Student: The site on this target, a pentapeptide repeat protein from Bacteroidaceae, combines a strand edge, a leucine-rich patch and several basic side chains. How can a minibinder satisfy backbone, grease and charge together?

Target: MENQIIEKVDFTIDELEPNYYECTFDKCNFSGQSIGRVIFERCTFKECNLSLVKTNNTSWLDVLFTDCKMTGINFTLSNRFGLSIEFRNCLLSYALFTEMKLKGTRFIRCDLQNADFMETQLPEAKFTECDLCYASFHHTNLEKADFSTARNYALNPAANRLKKAKFSRYGLEGLLTGLGIEVVD

Starting binder: MSENKILTPEEIAELVNVEASIEEGRRVYTFDFDPYEIAKDNPELQKAIMAEILKQVEEQDKALAQ

Backbone model:
Amino acid sequence: MENQIIEKVDFTIDELEPNYYECTFDKCNFSGQSIGRVIFERCTFKECNLSLVKTNNTSWLDVLFTDCKMTGINFTLSNRFGLSIEFRNCLLSYALFTEMKLKGTRFIRCDLQNADFMETQLPEAKFTECDLCYASFHHTNLEKADFSTARNYALNPAANRLKKAKFSRYGLEGLLTGLGIEVVD
Amino acid sequence: MSENKILTPEEIAELVNVEASIEEGRRVYTFDFDPYEIAKDNPELQKAIMAEILKQVEEQDKALAQ
């Protein structure tokens, strides 16, 4: 399917096609579905519900998610070839990104509370105005990642790669908590 | 570096490089080194590196205020 605007479709009932190119999914429902062996290329998901979606060899080639509900989405079994995703104004609490390669990925005004980034490659990633409370970072490559406008993160510098990462003054306290350093007035 | 090596304050200061700048009206801090590579197996060294980071942050804050 190419160059289509797909509006208000319930994909818990209707079947997905194997390939979408330059399509927009507007107010569509994917909740709880396993999206296996579908290719999304240059697609936009706008105001969609992708909560608890599981990916099984799904290809995400230059895909934008904007204003989506994506609570508990599981990206971890996605096809790694050419994977490129961006998120704007998304609810990504409890999302799973474990062991993915997400270099340069942008999260803009996203709720990432309890998201799992364990063993994830995120060099040059940007967490613009994101809430990272209880997000997991362990053996995560965050070289040159930008946390300067993110909030509520805890990053253990002995467990994560942080060279040239950007922090706000208050965000530096999240590094101390990870090492057990007590902050005293 | 072998496990349990003790570095002097001067040696730690040579490994740590904190830079501060102003981006869009905000103070932004970067580490031009990787604490993980230096101290991944040495908790006492991890704490010493973080103490030096904080010291350099205070120095950068003072410099930017002038």

Tutor: The starting design pairs its second strand with that edge, lays its second helix over the leucines, and offers acids to the basic residues. All structures and outcomes here are computed, and none has been measured. Each step mutates the incumbent, the best design so far. Residues numbered above 100 are the target's; the rest are the binder's.

Student: What does F31L do in the second strand?

Tutor: It is expected to give a stronger binder, and becomes the incumbent. Phe31 touches Phe167, Leu172 and Leu175, and leucine retains only Phe167. However, it adds a backbone hydrogen bond with Ala165 to the one with Lys164, so the smaller side chain may let the strands pair more closely.

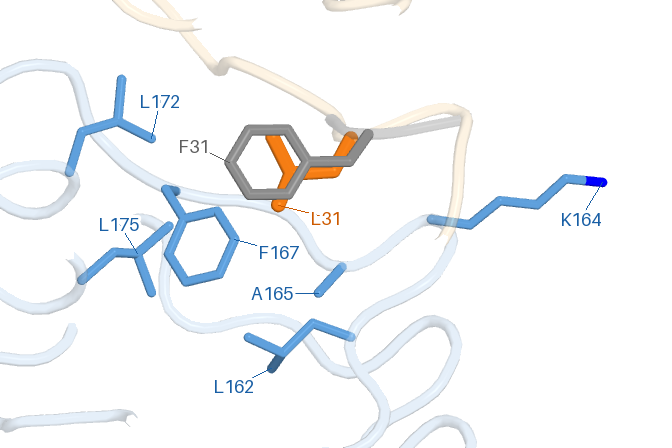
F31L near Lys164, Ala165 and Phe167, with the old side chain gray, the new one orange and target residues blue. Here and below, any dashes link polar atoms that lie close in one sampled model; the text counts only contacts that most of the models share.

Student: And F33D, in the following loop?

Tutor: A weaker binder is expected. Phe33 only grazes Leu162, Lys163 and Lys164, and aspartate forms no salt bridge in exchange. The ring may support the loop, since Pro35 also loses Pro157.

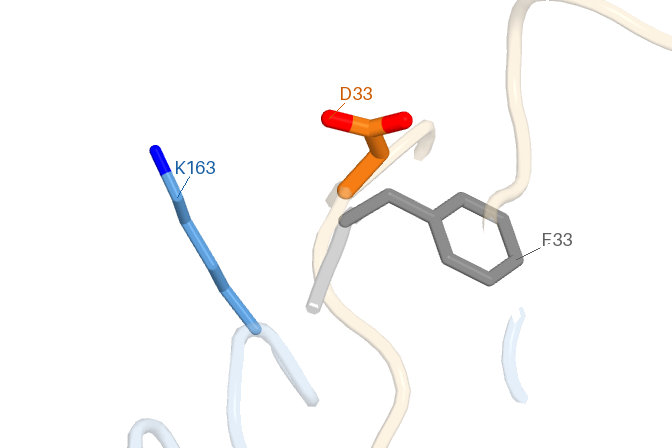
F33D beside Lys163.

Student: What about R26Q/R27Y/E37Q?

Tutor: That is expected to be a much weaker binder. Position 26 loses Thr149, while 27 stays marginal. Neutral Gln37 cannot keep the loop's salt bridge with Arg161, a plausible part of the cost.

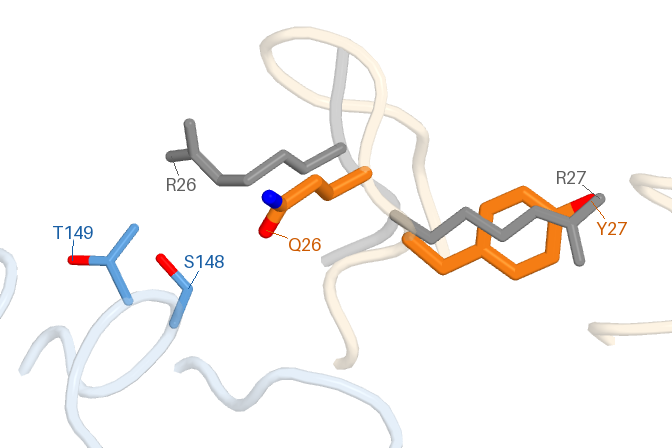
R26Q and R27Y with Ser148 and Thr149.

Student: How does L31F/K47A/M50A compare?

Tutor: It is expected to bind about equally well, so the incumbent stays. Phe31 gives up the Ala165 bond but regains Leu172 and Leu175. In the second helix, Ala47 is peripheral, and Ala50 loses Leu175 and Leu176 while touching Leu179 and Ile181. Perhaps the ring compensates for the missing methionine.

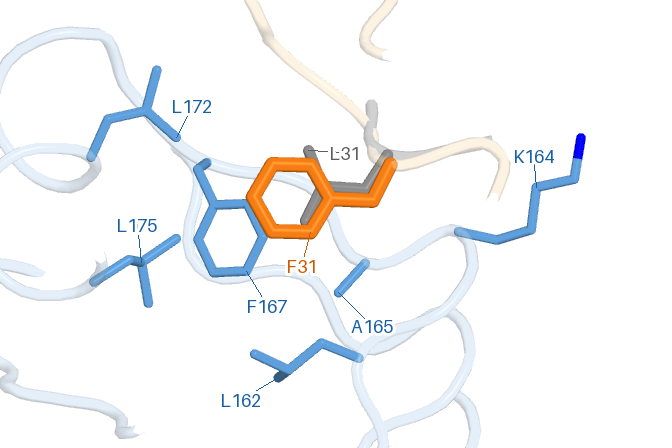
L31F near Ala165, Phe167, Leu172 and Leu175.

Student: And D32N/E37L/D61E?

Tutor: The prediction is a weaker binder. Position 32 hardly contacts the target either way, but two salt bridges disappear: Leu37 cannot pair with Arg161, and Glu61, though still acidic, merely rests against Arg169.

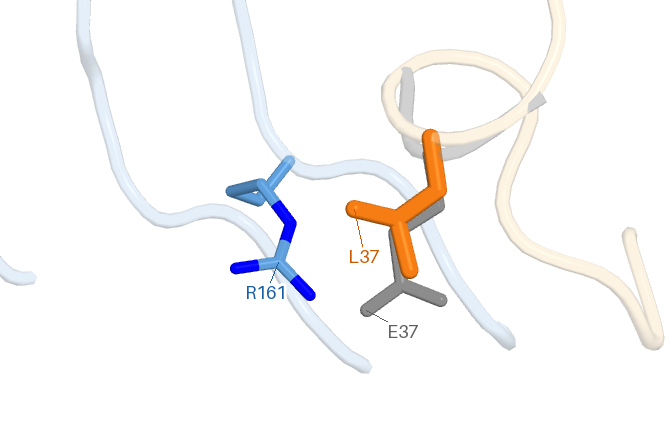
E37L beside Arg161.

Student: What happens with D34L/Y36M/K47I/L54V?

Tutor: This too is expected to be a weaker binder. Leu34 drops aspartate's salt bridge to Arg161, and Met36 lacks tyrosine's backbone bond to Pro157. Shorter Val54 no longer reaches Leu176, while Ile47 remains marginal. Any of these losses could contribute.

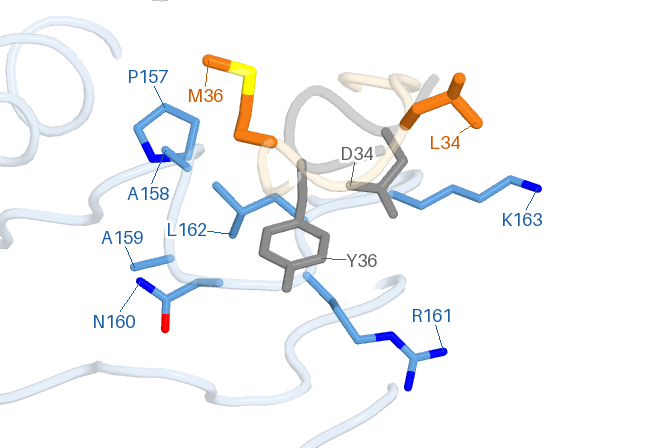
D34L and Y36M along the target loop from Pro157 to Lys163.

Student: What of Y29W/L31D/F33E?

Tutor: Expect a much weaker binder. No reliable binding arrangement emerges, so the new contacts are unknown. Tyr29 and Leu31 provide the strand pairing in the incumbent, and placing a charge beside Phe167 is probably costly.

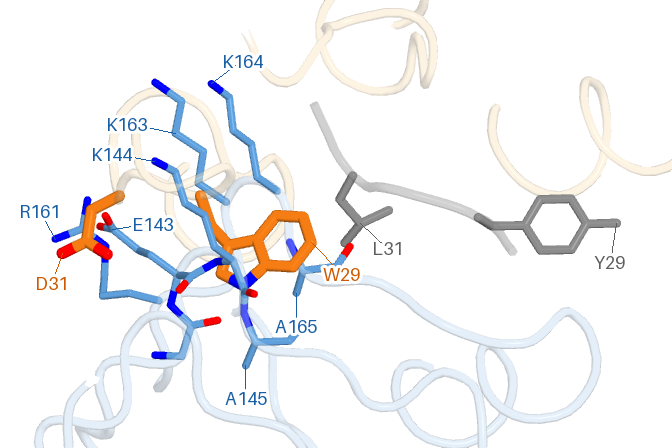
Y29W and L31D laid onto the earlier design's pose, with target residues including Lys163, Lys164 and Ala165.

Student: And E3K/I6V/Q46L?

Tutor: This is expected to be a stronger binder, and takes over as incumbent. Positions 3 and 6 make no lasting target contact. Gln46 lies against Ala158 and Leu179, which leucine only brushes, and Ile53 replaces Val57 against Leu172. Leucine suits those nonpolar neighbours, but the contacts don't clearly explain the gain.

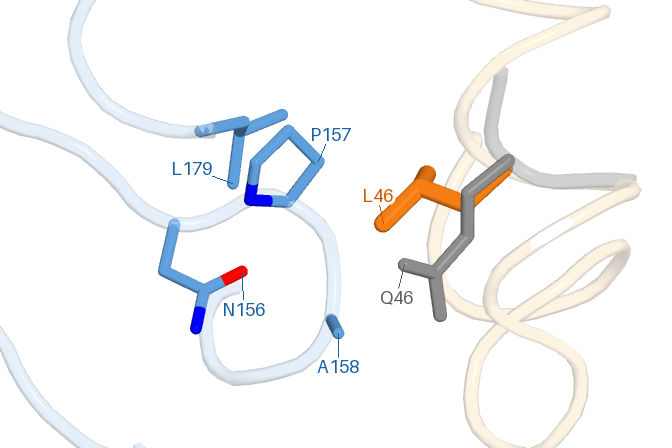
Q46L near Pro157, Ala158 and Leu179.

Student: How does V28L/L46F/E58Y/D61E fare?

Tutor: It is expected to be a far weaker binder, and cannot be placed confidently on the target. It enlarges Val28, which sits against Ser148 and Lys166, and Leu46. It also alters both acids that pair with Arg169, removing one charge altogether.

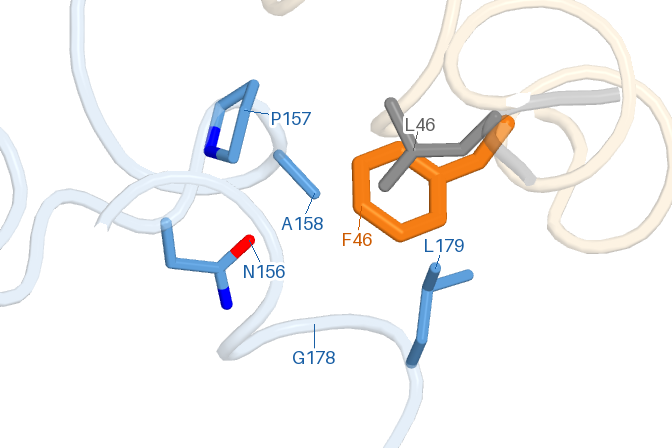
L46F near Pro157, Ala158 and Leu179.

Student: And V28A/L46F/L54E?

Tutor: Again, a much weaker binder is expected. Ala28 loses valine's snug contacts, while Phe46 settles against Pro157 and Ala158. Glu54 gains a salt bridge with Arg169 but abandons Leu176 and Val183, so an extra charge pair apparently cannot offset the other changes.

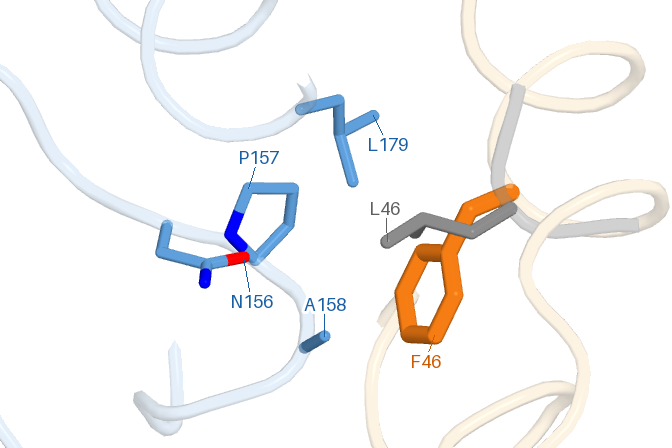
L46F with Asn156, Pro157, Ala158 and Leu179.

Student: What about R27V/Y29I/E37W/M50I?

Tutor: The expectation is a far weaker binder, with no trustworthy model of the complex. Arg27 is marginal, but the other mutations replace Tyr29 against Arg169 and Leu172, the Glu37 charge at Arg161, and flexible Met50 in the leucine patch. Their effects cannot be separated.

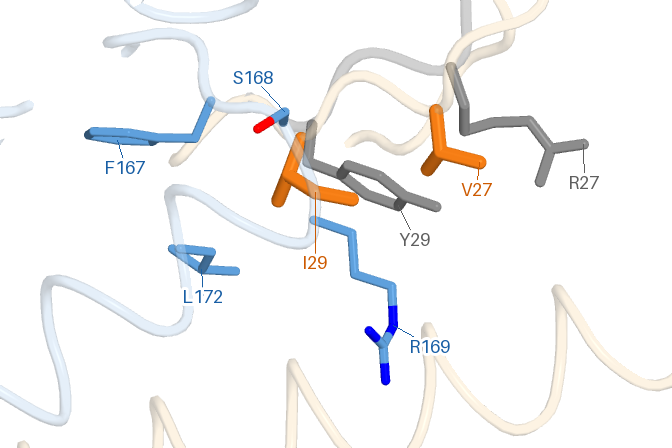
R27V and Y29I near Phe167, Ser168, Arg169 and Leu172.

Student: And E37V/M50E/Q60L?

Tutor: That design is expected to be a much weaker binder. Val37 forfeits the Arg161 salt bridge. Glu50 loses Pro157 and Leu175 and puts a carboxylate against Leu176 and Ile181, which probably costs it favorable hydration. Position 60 stays out of contact.

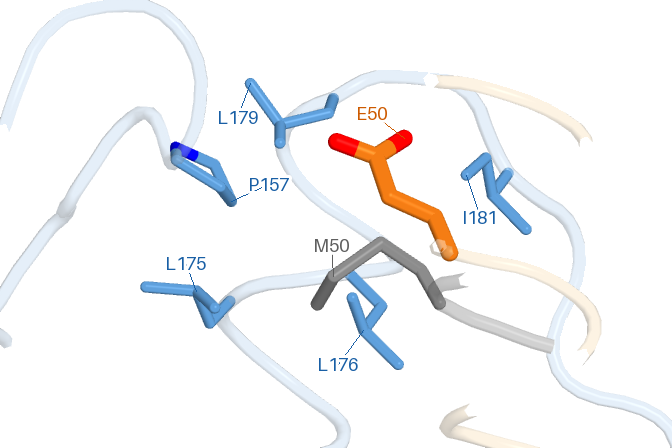
M50E among Pro157, Leu175, Leu176, Leu179 and Ile181.

Student: What does E24D/P35A/K40P/E58D do?

Tutor: It is expected to make a stronger binder, and is the new incumbent. Asp24 stays off the target, Ala35 keeps Pro157, Pro40 skims Ala158 as lysine does, and Asp58 preserves the Arg169 salt bridge. The differences lie elsewhere: Asp32 gains a salt bridge with Lys163 and Phe33 meets Pro157, while Asp34 lets go of Arg161. The loop may be better seated, though no single mutation can take credit.

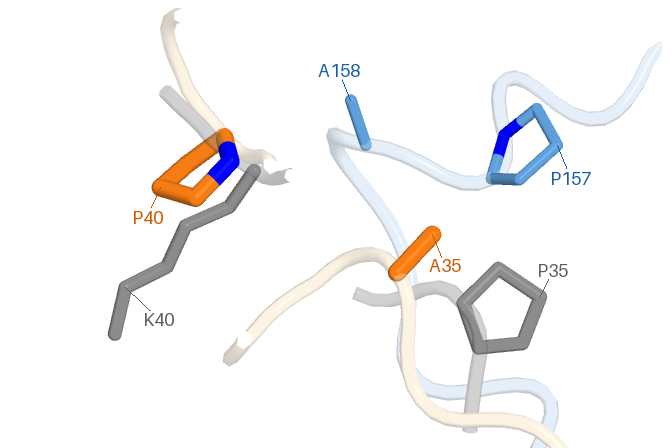
P35A and K40P beside Pro157 and Ala158.

Student: And A13E, in the first helix?

Tutor: A weaker binder is predicted. Neither side chain steadily touches the target, so contacts offer no explanation.

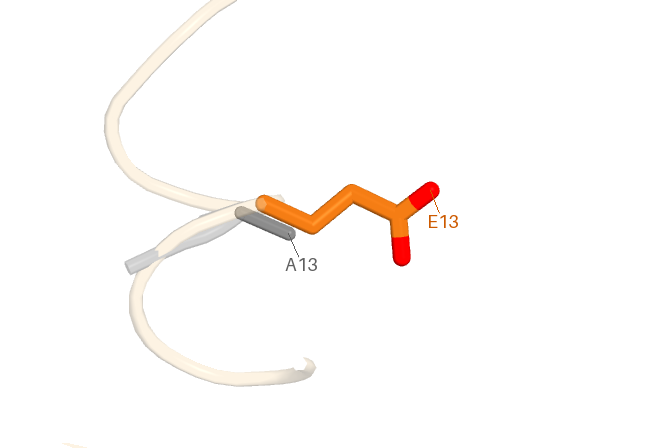
A13E, with no target residue close enough to draw.

Student: What about L15V, in the same helix?

Tutor: It is expected to be a much weaker binder. Position 15 is also off the interface, yet Asp32 loses Lys163 and Phe33 loses Leu162. Valine is shorter and less suited to helices, so it may unsettle the fold behind those residues.

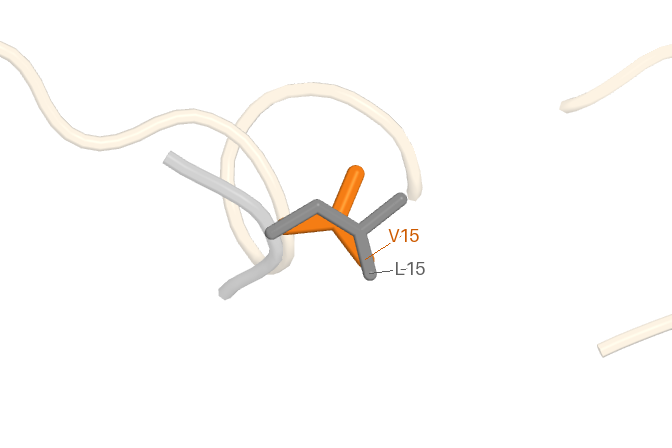
L15V, with no target residue near enough to show.

Student: What does L31F do alone in this incumbent?

Tutor: Here a far weaker binder is expected. The ring reaches Leu175 but loses Leu172 and the Ala165 backbone bond. Asp34 gains contacts, but Phe33 leaves Pro157 and Leu162, and Tyr36 loses a hydrogen bond to His139. Phenylalanine is tolerated in the step that includes M50A, so crowding may be the problem.

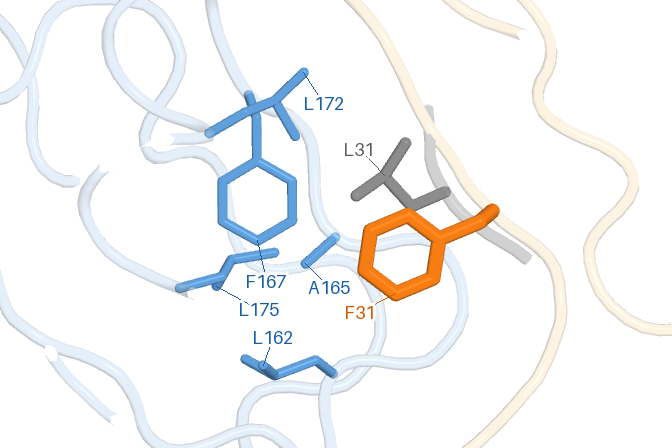
L31F with Leu162, Ala165, Phe167, Leu172 and Leu175.

Student: And E23Q/L31P/D32N/E37W?

Tutor: Expect a much weaker binder. Proline has no amide hydrogen, and both backbone bonds at 31 vanish. The other mutations remove salt bridges with Lys166, Lys163 and Arg161, respectively. Relieving Glu23's closeness to acidic Asp146 does not appear to compensate.

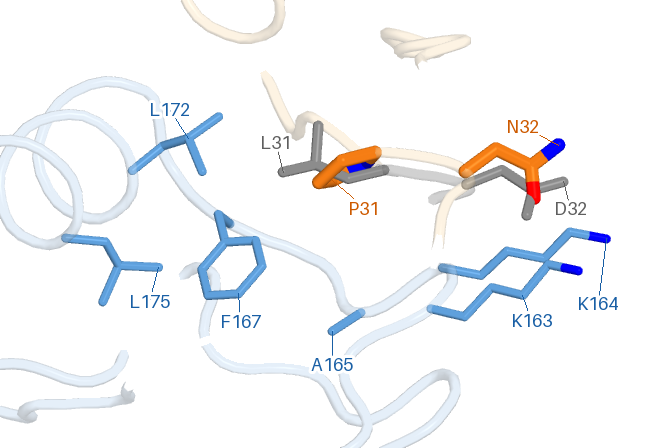
L31P and D32N near Lys163, Lys164, Ala165 and Phe167.

Student: How about A35V?

Tutor: This is expected to be a far weaker binder. Valine still contacts Pro157, as alanine and proline do, but the Asp32 salt bridge with Lys163 breaks. Branching next to the backbone may distort the loop.

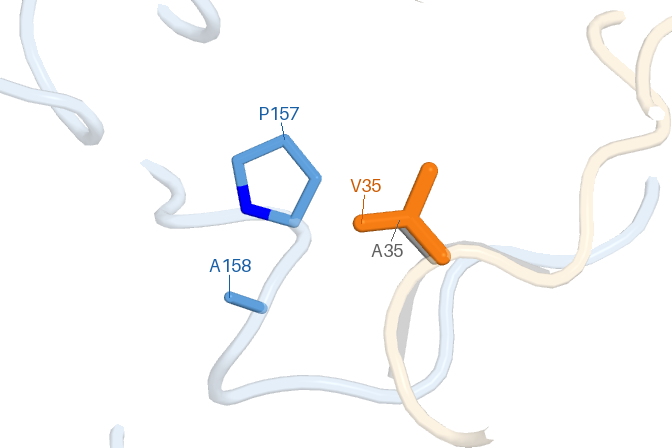
A35V beside Pro157 and Ala158.

Student: Which design is best overall?

Tutor: The one carrying F31L, E3K/I6V/Q46L and E24D/P35A/K40P/E58D. It has a confidently modelled interface and is expected to be a much stronger binder than the start.

Final binder: MSKNKVLTPEEIAELVNVEASIEDGRRVYTLDFDAYEIAPDNPELLKAIMAEILKQVDEQDKALAQ

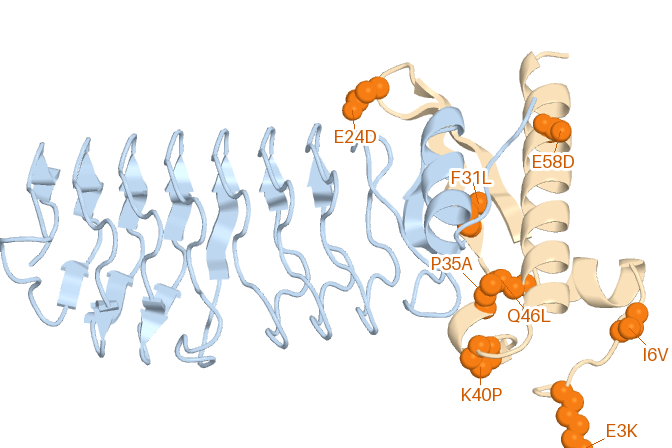
The final complex, with the target pale blue, the binder pale orange and side chains that differ from the start as orange spheres.

Student: So what does this target want?

Tutor: The predictions favor a strand paired through Tyr29 and Leu31 with the target's backbone from Lys164 to Phe167, with leucine at 31 the best supported choice. In the loop they favor Phe33, a small residue at 35, and Tyr36 bonded to Pro157 and His139.

The favored design covers the leucine patch with nonpolar Leu46, Met50 and Val57. Its acids meet the basic rim: 23 at Lys166, 32 at Lys163, 37 at Arg161, and 58 and 61 at Arg169. Most of that evidence comes from combined mutations, so individual contributions are uncertain.

The predictions argue against neutralizing those acids, putting charge at 31, 33, 50 or 54, proline at 31, crowding at 31 or 35, and shortening Leu15, even though it lies away from the target.